# A nanobody against a DUF736 domain-containing protein

Target, a DUF736 domain-containing protein from Alphaproteobacteria: MAHIGIFKRKNDGYKGAIRTLALDREIDIIPAVKSDAENAPDYRVLSGEVEIGAGWKRTGERAGDYVALVIDDPSFAYPIRANLFHLERDSDIFHLSWTRPSRRQT

Starting nanobody: QVQLQESGGGLVQAGGSLRLSCAASGTIGSISYMGWYRQAPGKERELVAGITQYGQTLYADSVKGRFTISRDNAKNTVYLQMNSLKPEDTAVYYCAVLLDTGGSPEPGPLYWGQGTQVTVSS

Modelled complex:
Amino acid sequence: MAHIGIFKRKNDGYKGAIRTLALDREIDIIPAVKSDAENAPDYRVLSGEVEIGAGWKRTGERAGDYVALVIDDPSFAYPIRANLFHLERDSDIFHLSWTRPSRRQT
Amino acid sequence: QVQLQESGGGLVQAGGSLRLSCAASGTIGSISYMGWYRQAPGKERELVAGITQYGQTLYADSVKGRFTISRDNAKNTVYLQMNSLKPEDTAVYYCAVLLDTGGSPEPGPLYWGQGTQVTVSS
């Protein structure tokens, strides 16, 4: 697992950054427009004015509520899949956690 | 089984400086996040500053420009340089760490130190 970002709540979304060895980008996560489409995202992910991904509200049995993000760019070999967790109950600080994907088992 | 040892607290006059240190021991693997939090009497604990393993920092608005967080990964130690201290900075300061749990998709809990008192007199 890698801790690739720290975010603050901002309005109905989040503002922070992604920082890895190869990336250092400010990120805005903002609400998506409501849609009836199946699996429509709850959030849009932007770096500056460029939309680079989407987010979905999820509920984990242990983690409680979190946001699953998918971020992609032509310079990436694969999309980045990471989860935004709220660990400090008394703060508006959110932790973006990445784990190398496991192979599908089905 | 993580032990956290804070140091560097004390009494200082307004406008002065202090440097807090927190060393983590007993850990296996790497520390993915380290942070400083504070709690004044009668108030909830709040974030002061946090730093990731990749060096991203986040500060409370009330300390931006005055406090600097840094970490030494080889020593598993996080520092808080506090400049231009004000009486409202008076609190118990706690360090907290988040461990890398290997391949687990969910993070473990934050581990907390016992705290160090910082008192800023006018």
């Amino acid at each position: 697992m890698a801790h690739i970002g720290i975010f603050k709540r901002k309005n109905d979304g989040y503002k922070g950054a992604i920082r890895t060895l190869a990336l250092d980008r400010e990120i805005d996560i903002i609400p998506a427009v409501k849609s009836d489409a199946e699996n429509a995202p709850d959030y849009r992910v932007l770096s500056g004015e460029v939309e680079i991904g989407a987010g979905w509200k999820r509920t984990g049995e242990r983690a409680g509520d979190y946001v699953a993000l998918v971020i992609d760019d032509p310079s990436f070999a694969y999309p980045i899949r990471a989860n935004l967790f709220h660990l400090e109950r008394d703060s508006d600080i959110f932790h973006l956690s990445w784990t190398r994907p496991s192979r599908r088992q089905t | 089984q993580v032990q956290l040892q804070e140091s560097g607290g004390g009494l200082v006059q307004a406008g002065g400086s202090l440097r807090l240190s927190c060393a983590a021991s007993g850990t296996i693997g790497s520390i993915s996040y380290m942070g400083w939090y504070r709690q004044a009497p009668g108030k909830e604990r709040e974030l002061v500053a946090g730093i990731t393993q990749y060096g991203q920092t986040l500060y409370a608005d009330s300390v931006k420009g005055r406090f600097t967080i840094s970490r030494d990964n080889a020593k598993n130690t996080v520092y808080l340089q506090m400049n231009s201290l004000k009486p409202e900075d008076t609190a118990v300061y706690y360090c907290a760490v988040l461990l890398d749990t290997g391949g687990s998709p969910e993070p473990g809990p934050l581990y907390w130190g016992q705290g160090t008192q910082v008192t800023v007199s006018s």

The site combines the target's N-terminal strand, neighbouring strands bearing Arg19, Phe85 and His95, and loops around Arg62 and Glu88. Numbering is sequential along each chain, without an antibody scheme. All structures and shifts in binding here are computed, not measured. Each round edits the baseline, the best design so far.

## The binder's loops around target His3

Problem: What does Q53F do in CDR2?

Solution: Predicted binding is weaker, and the starting design stays the baseline. Binder Gln53 hydrogen-bonds to the backbone of target His3. Phenylalanine's ring cannot make that bond and finds no lasting partner, which probably explains the loss.

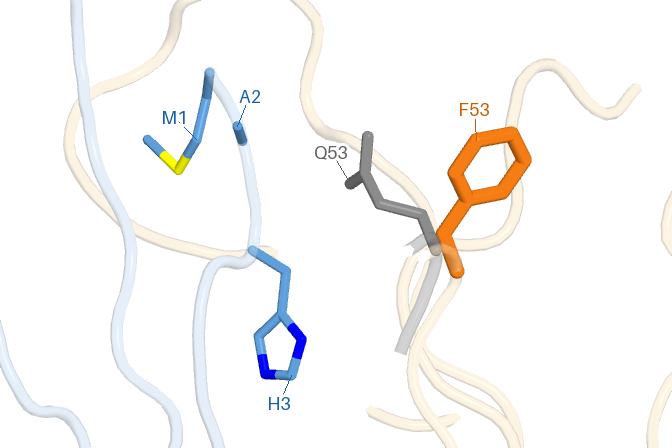
Q53F beside target Met1, Ala2 and His3, with the old side chain gray, the new one orange and target residues blue. Here and below, any dashes link polar atoms that lie close in one sampled model; the text counts only contacts that most of the models share.

Problem: How does T52I in CDR2 fare with E106D in CDR3?

Solution: The pair is predicted to diminish binding and is dropped. Binder Ile52 keeps threonine's contacts and adds target Ile4. The shorter Asp106, however, loses glutamate's salt bridge to target Arg62 and its hydrogen bond to the Ala63 backbone. Shortened reach is a plausible cause, though neither edit is tested alone.

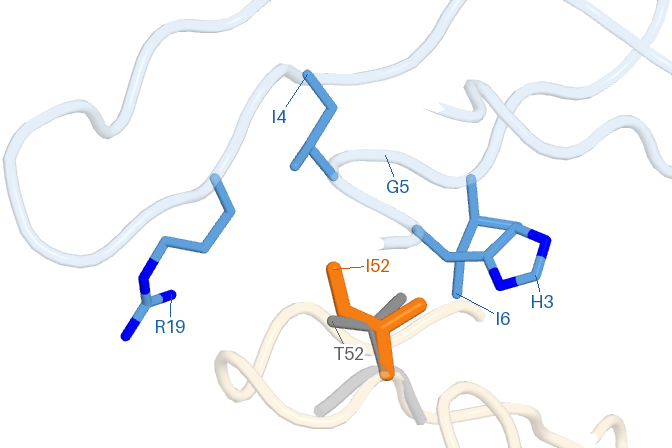
T52I near target His3, Ile4 and Ile6.

Problem: What follows from Y33Q, T52Y and G102S, one in each CDR?

Solution: Predicted binding is far weaker, so none is kept. In the baseline, binder Tyr33 and Thr52 lie against target His3 and Ile6, and Gly102 bonds to Met1 through the backbone. The variant cannot be placed reliably, so its contacts offer no explanation.

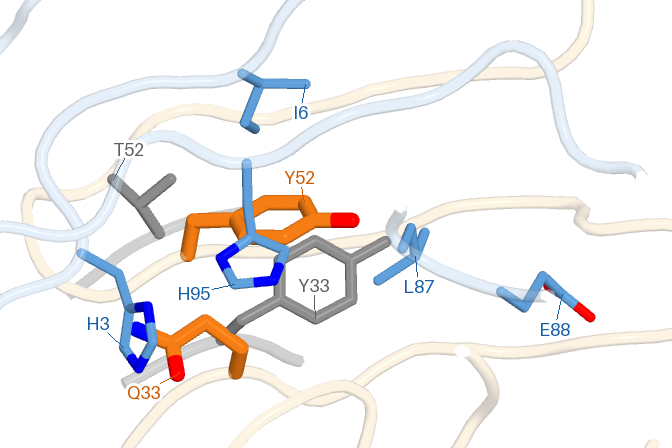
T52Y and Y33Q near target His3, Ile6 and His95.

## CDR3 and the adjoining surface

Problem: What happens with S32G in CDR1 plus S104P and E106F in CDR3?

Solution: Predicted binding is stronger, and all three enter the baseline. Binder Phe106 gives up the Arg62 salt bridge to rest on target Ala63, Phe85 and Leu87, a nonpolar patch suited to an aromatic ring. Pro104 trades a hydrogen bond to target Thr99 for close contact with Met1 and Thr99, while Gly32 bonds to His3 through its backbone. The credit cannot be divided from this round.

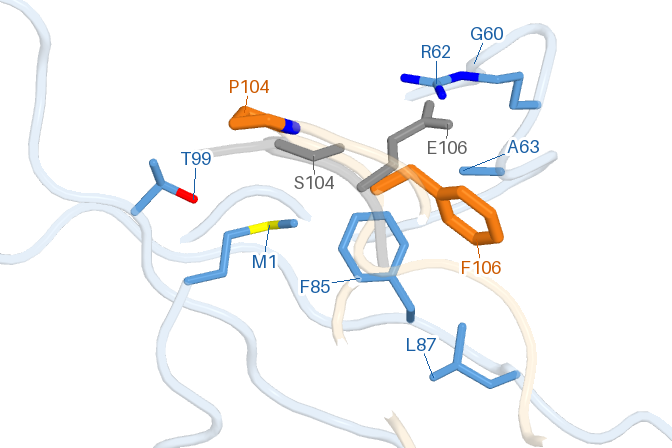
E106F and S104P among target Met1, Ala63, Phe85, Leu87 and Thr99.

Problem: How does the design respond to Y33S with F106W?

Solution: These edits are predicted to diminish binding greatly and are discarded. No dependable placement emerges. Serine removes the binder ring covering target His3, Ile6, Ile93 and His95, while tryptophan may be too bulky beside Phe85. Either could be responsible.

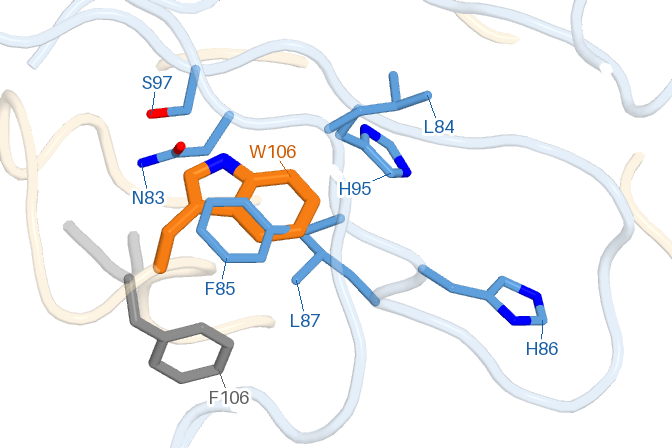
F106W laid onto the earlier pose, near target Phe85, Leu87 and His95.

Problem: What do Q56L in CDR2 and G103F in CDR3 do together?

Solution: They are predicted to boost binding, and both join the baseline. Binder Phe103 replaces a backbone hydrogen bond to target Arg62 with side-chain contact, a pairing that often suits aromatic rings and arginine. Nearby, binder Pro105 gains target Tyr66, Asn83 and Phe85. Leu56 keeps glutamine's neighbours but loses its bond to the target Ile6 backbone.

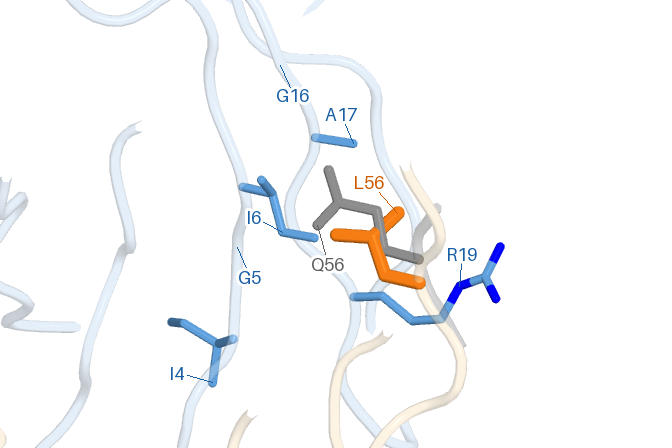
Q56L near target Gly5, Ile6, Ala17 and Arg19.

Problem: Where do Y33T in CDR1 and D100P and P107L in CDR3 lead?

Solution: Predicted binding is much weaker, and the baseline stands. Binder Thr33 hydrogen-bonds to target His3 but lacks tyrosine's contact with His95, and Pro100 still touches Met1. Leu107 leaves target Phe85 and Ser97 for His3, Leu87 and His95. The whole binder shifts, and its Gln53 loses the His3 bond, so the new contacts seem to come at the expense of the overall fit.

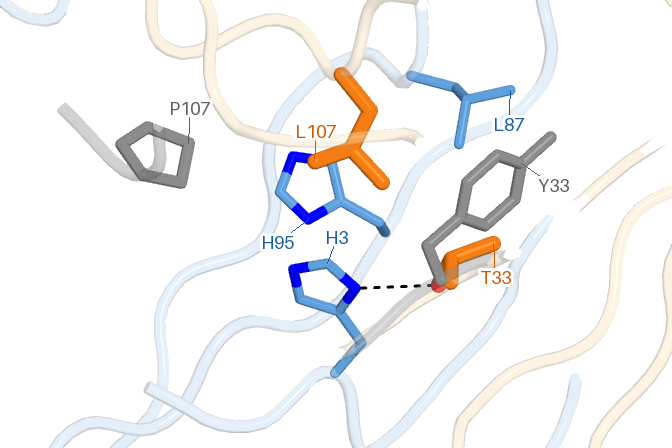
P107L and Y33T near target His3, Leu87 and His95, with the old binder laid onto the new pose.

Problem: What is the effect of G32R in CDR1 with L98Y and L110R in CDR3?

Solution: The trio is predicted to diminish binding sharply and is set aside. Binder Leu98 and Leu110 both touch target Leu87 in the baseline, and larger, more polar replacements may fit poorly there. With the variant's position uncertain, that remains a guess.

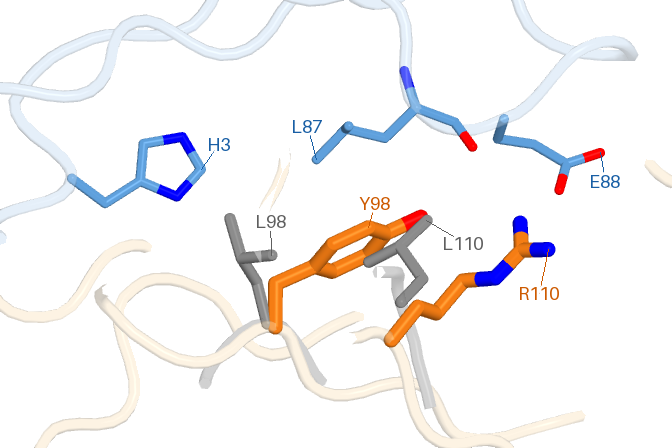
L98Y and L110R laid onto the earlier pose, near target His3, Leu87 and Glu88.

## CDR2 along the N-terminal strand

Problem: What comes of L56Q together with L58Q?

Solution: Predicted binding is far weaker, so the pair is not adopted. Binder Gln56 recovers the hydrogen bond to target Ile6. Gln58 stays near target Ile6 and Lys8 but loses Ile93, putting a polar amide where leucine offered a hydrophobic surface.

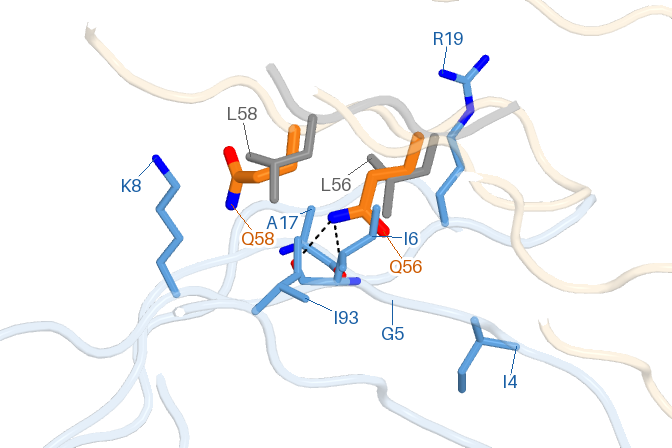
L56Q and L58Q near target Ile6, Lys8, Arg19 and Ile93.

Problem: And what does L56Q do alone?

Solution: It is predicted to boost binding and becomes part of the baseline. Binder Gln56 touches target Gly5, Ile6, Ala17 and Arg19 as leucine does, and its amide also bonds to the Ile6 backbone, the likely advantage. This points to L58Q as the liability in the previous round. It also credits G103F for the earlier gain, since that is now the only difference from the fourth round's design.

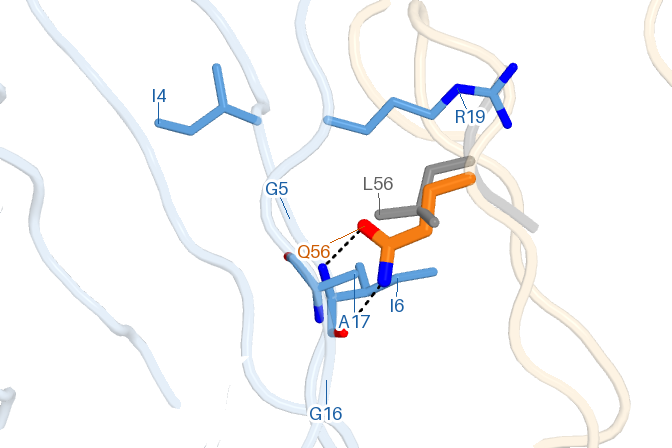
L56Q among target Gly5, Ile6, Ala17 and Arg19.

## CDR3 and the tip of CDR2

Problem: How does P104I affect CDR3?

Solution: Predicted binding is much weaker, and proline stays. Binder Pro104 sits against target Met1, whereas isoleucine only grazes it. Farther away, binder Tyr37 loses its hydrogen bond to target Glu88. Both side chains are nonpolar, so proline's value may lie in holding the loop's shape.

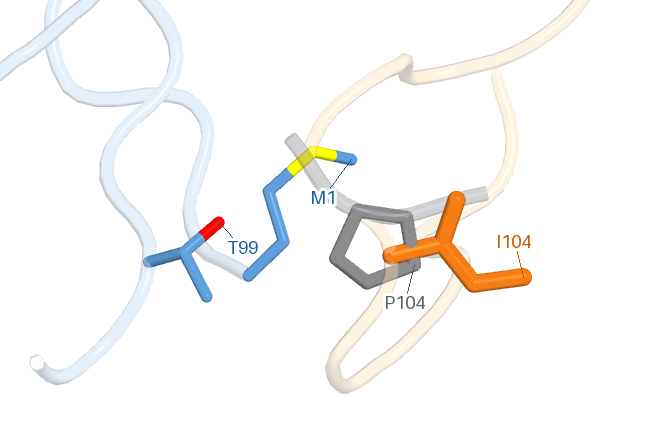
P104I beside target Met1 and Thr99.

Problem: What results from G55D in CDR2 with F106I and G108D in CDR3?

Solution: Together they are predicted to diminish binding greatly, leaving the baseline unchanged. Binder Asp55 loses glycine's backbone bond to target Arg19 and forms no salt bridge in return. Ile106 retains target Arg62 but loses Ala63, Phe85 and Leu87, and Asp108 makes little contact. Both the lost bond and the uncovered patch could matter.

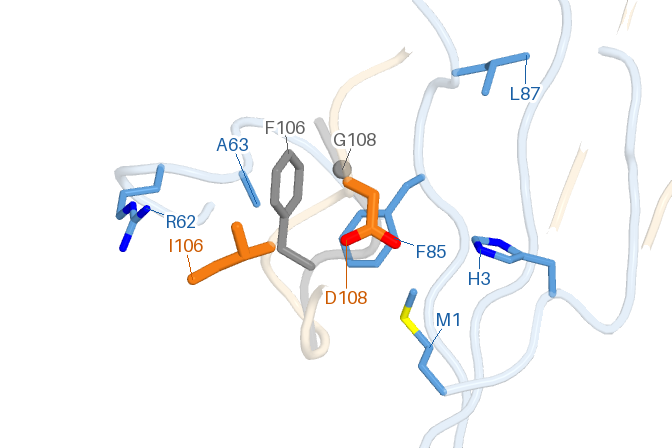
F106I and G108D near target Met1, Arg62, Phe85 and Leu87.

Problem: How do Q53P and Y54S in CDR2 fare with D100G in CDR3?

Solution: Predicted binding is far weaker, and none carries forward. The edits remove the binder amide that bonds to target His3 and the ring spanning His3, Ile4, Arg19, Thr20 and Leu21. They also alter the residue whose backbone meets Met1. No trustworthy arrangement is found, so their shares are unknown.

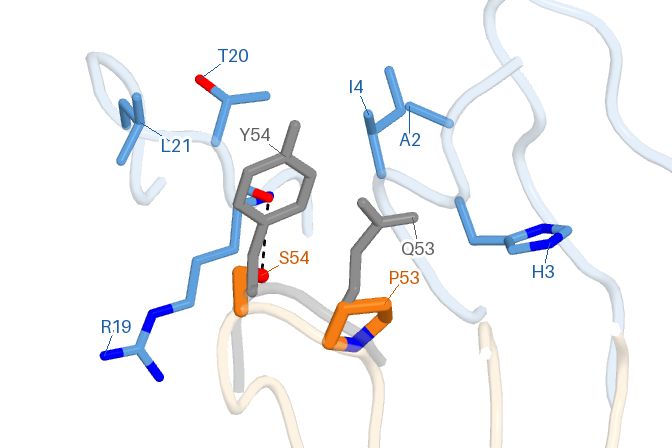
Y54S and Q53P near target His3, Ile4, Arg19 and Leu21.

Problem: What does L99V change in CDR3?

Solution: It is predicted to diminish binding, so leucine remains. Binder Leu99 bonds to target His3 through its backbone, and Val99 has no steady contact. Valine has the same backbone atoms, so the effect is presumably indirect, perhaps through branching close to the main chain.

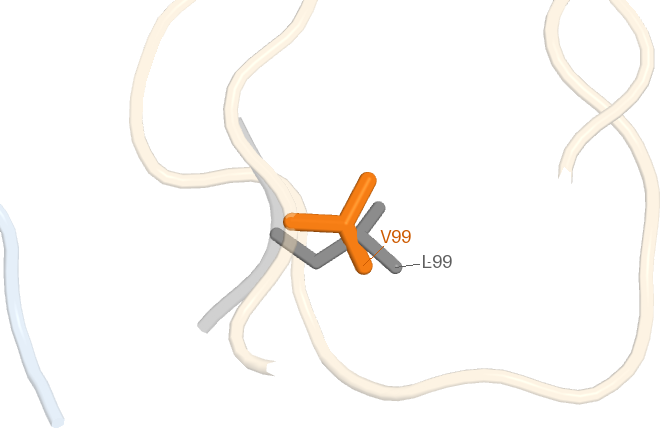
L99V, with no target residue close enough to be drawn.

Problem: What about F106L on its own?

Solution: Predicted binding is much weaker, and phenylalanine is retained. Binder Leu106 reaches target Arg62 and Ala63 but not Phe85 or Leu87, and binder Tyr37 loses Glu88. Hydrophobicity alone appears insufficient: the ring's size and flat shape probably let it span the patch.

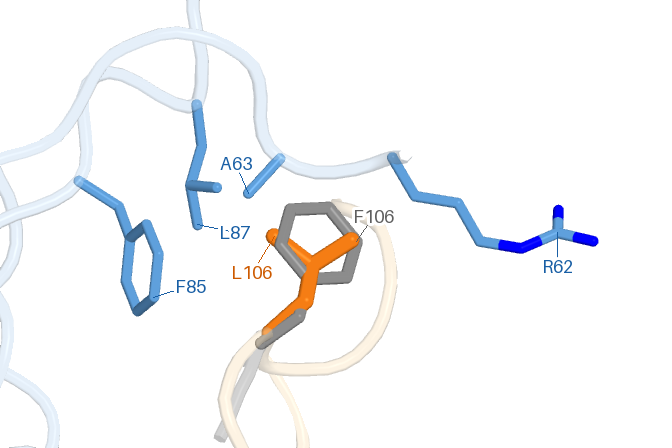
F106L among target Arg62, Ala63, Phe85 and Leu87.

Problem: What happens when Y33G in CDR1 accompanies F103N and F106R in CDR3?

Solution: The set is predicted to diminish binding severely and is rejected. It strips away the binder's rings at target His95, Arg62 and Phe85, and may bring a positive charge close to Arg62. The complex is too uncertain to show which matters most.

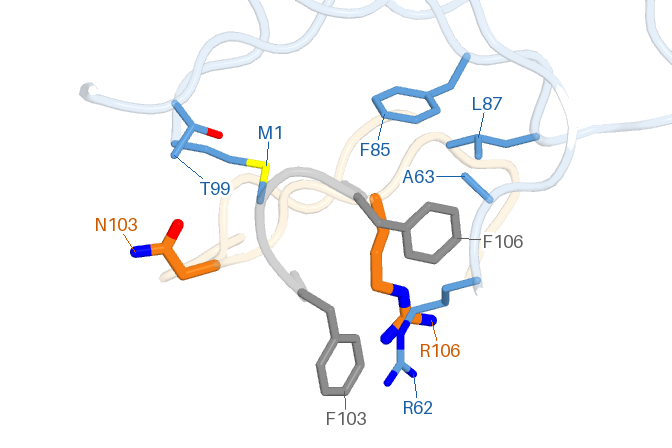
F106R and F103N laid onto the earlier pose, near target Arg62, Phe85 and Leu87.

Problem: How does Y54N in CDR2 combine with L110Q in CDR3?

Solution: Predicted binding is far weaker, and the baseline holds. Polar amides replace binder Tyr54, which reaches target Ile4 and Leu21, and Leu110, which lies against Leu87 and Glu88. Lost hydrophobic contact is a reasonable suspect, but there is no reliable placement to confirm it.

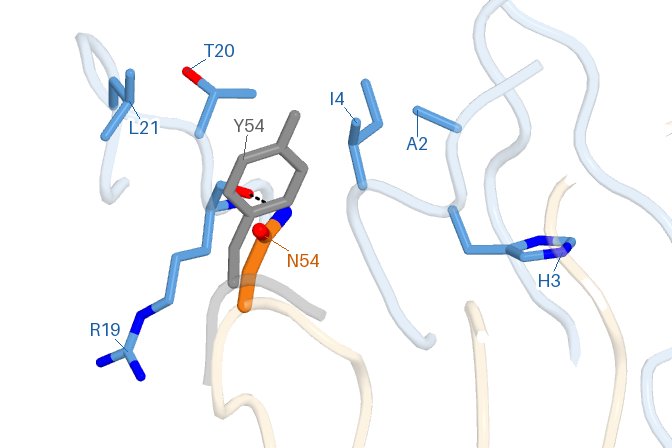
Y54N near target His3, Ile4, Arg19 and Leu21.

## What the target asks of a binder

The best design comes from round ten, with predicted binding far stronger than the start and a confidently modelled interface. It carries S32G, G103F, S104P and E106F.

Final nanobody: QVQLQESGGGLVQAGGSLRLSCAASGTIGSIGYMGWYRQAPGKERELVAGITQYGQTLYADSVKGRFTISRDNAKNTVYLQMNSLKPEDTAVYYCAVLLDTGFPPFPGPLYWGQGTQVTVSS

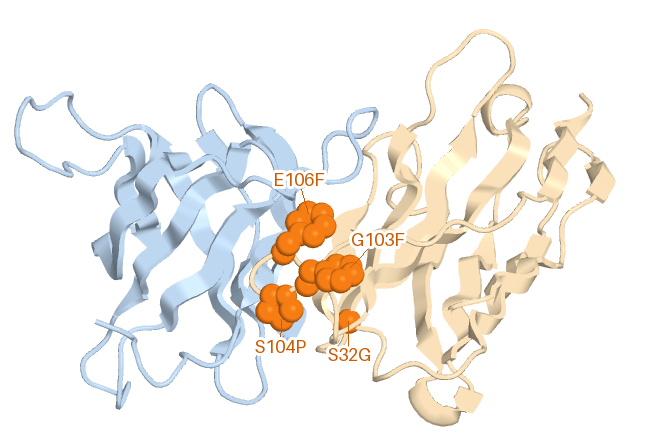
The final complex, with the target pale blue, the binder pale orange and side chains that differ from the start as orange spheres.

In the binder's CDR3, the predictions favor phenylalanine at 106 across target Ala63, Phe85 and Leu87, another at 103 against Arg62, proline at 104 beside Met1, and leucine at 99. In CDR2, they favor glutamines at 53 and 56 to hydrogen-bond with the target's N-terminal backbone, and hydrophobic Leu58 beside target Ile6.

Binder Tyr33, Tyr54, Gly55, Leu98, Pro107 and Leu110 also look worth keeping, though they are only changed alongside other edits. The framework contributes an untested hydrogen bond from Tyr37 to target Glu88.

The predictions argue against smaller aliphatic side chains at 106, branched replacements at 99 and 104, and polar or tiny substitutes for the contacting rings. They equally discourage trading the backbone-bonding glutamines for nonpolar residues.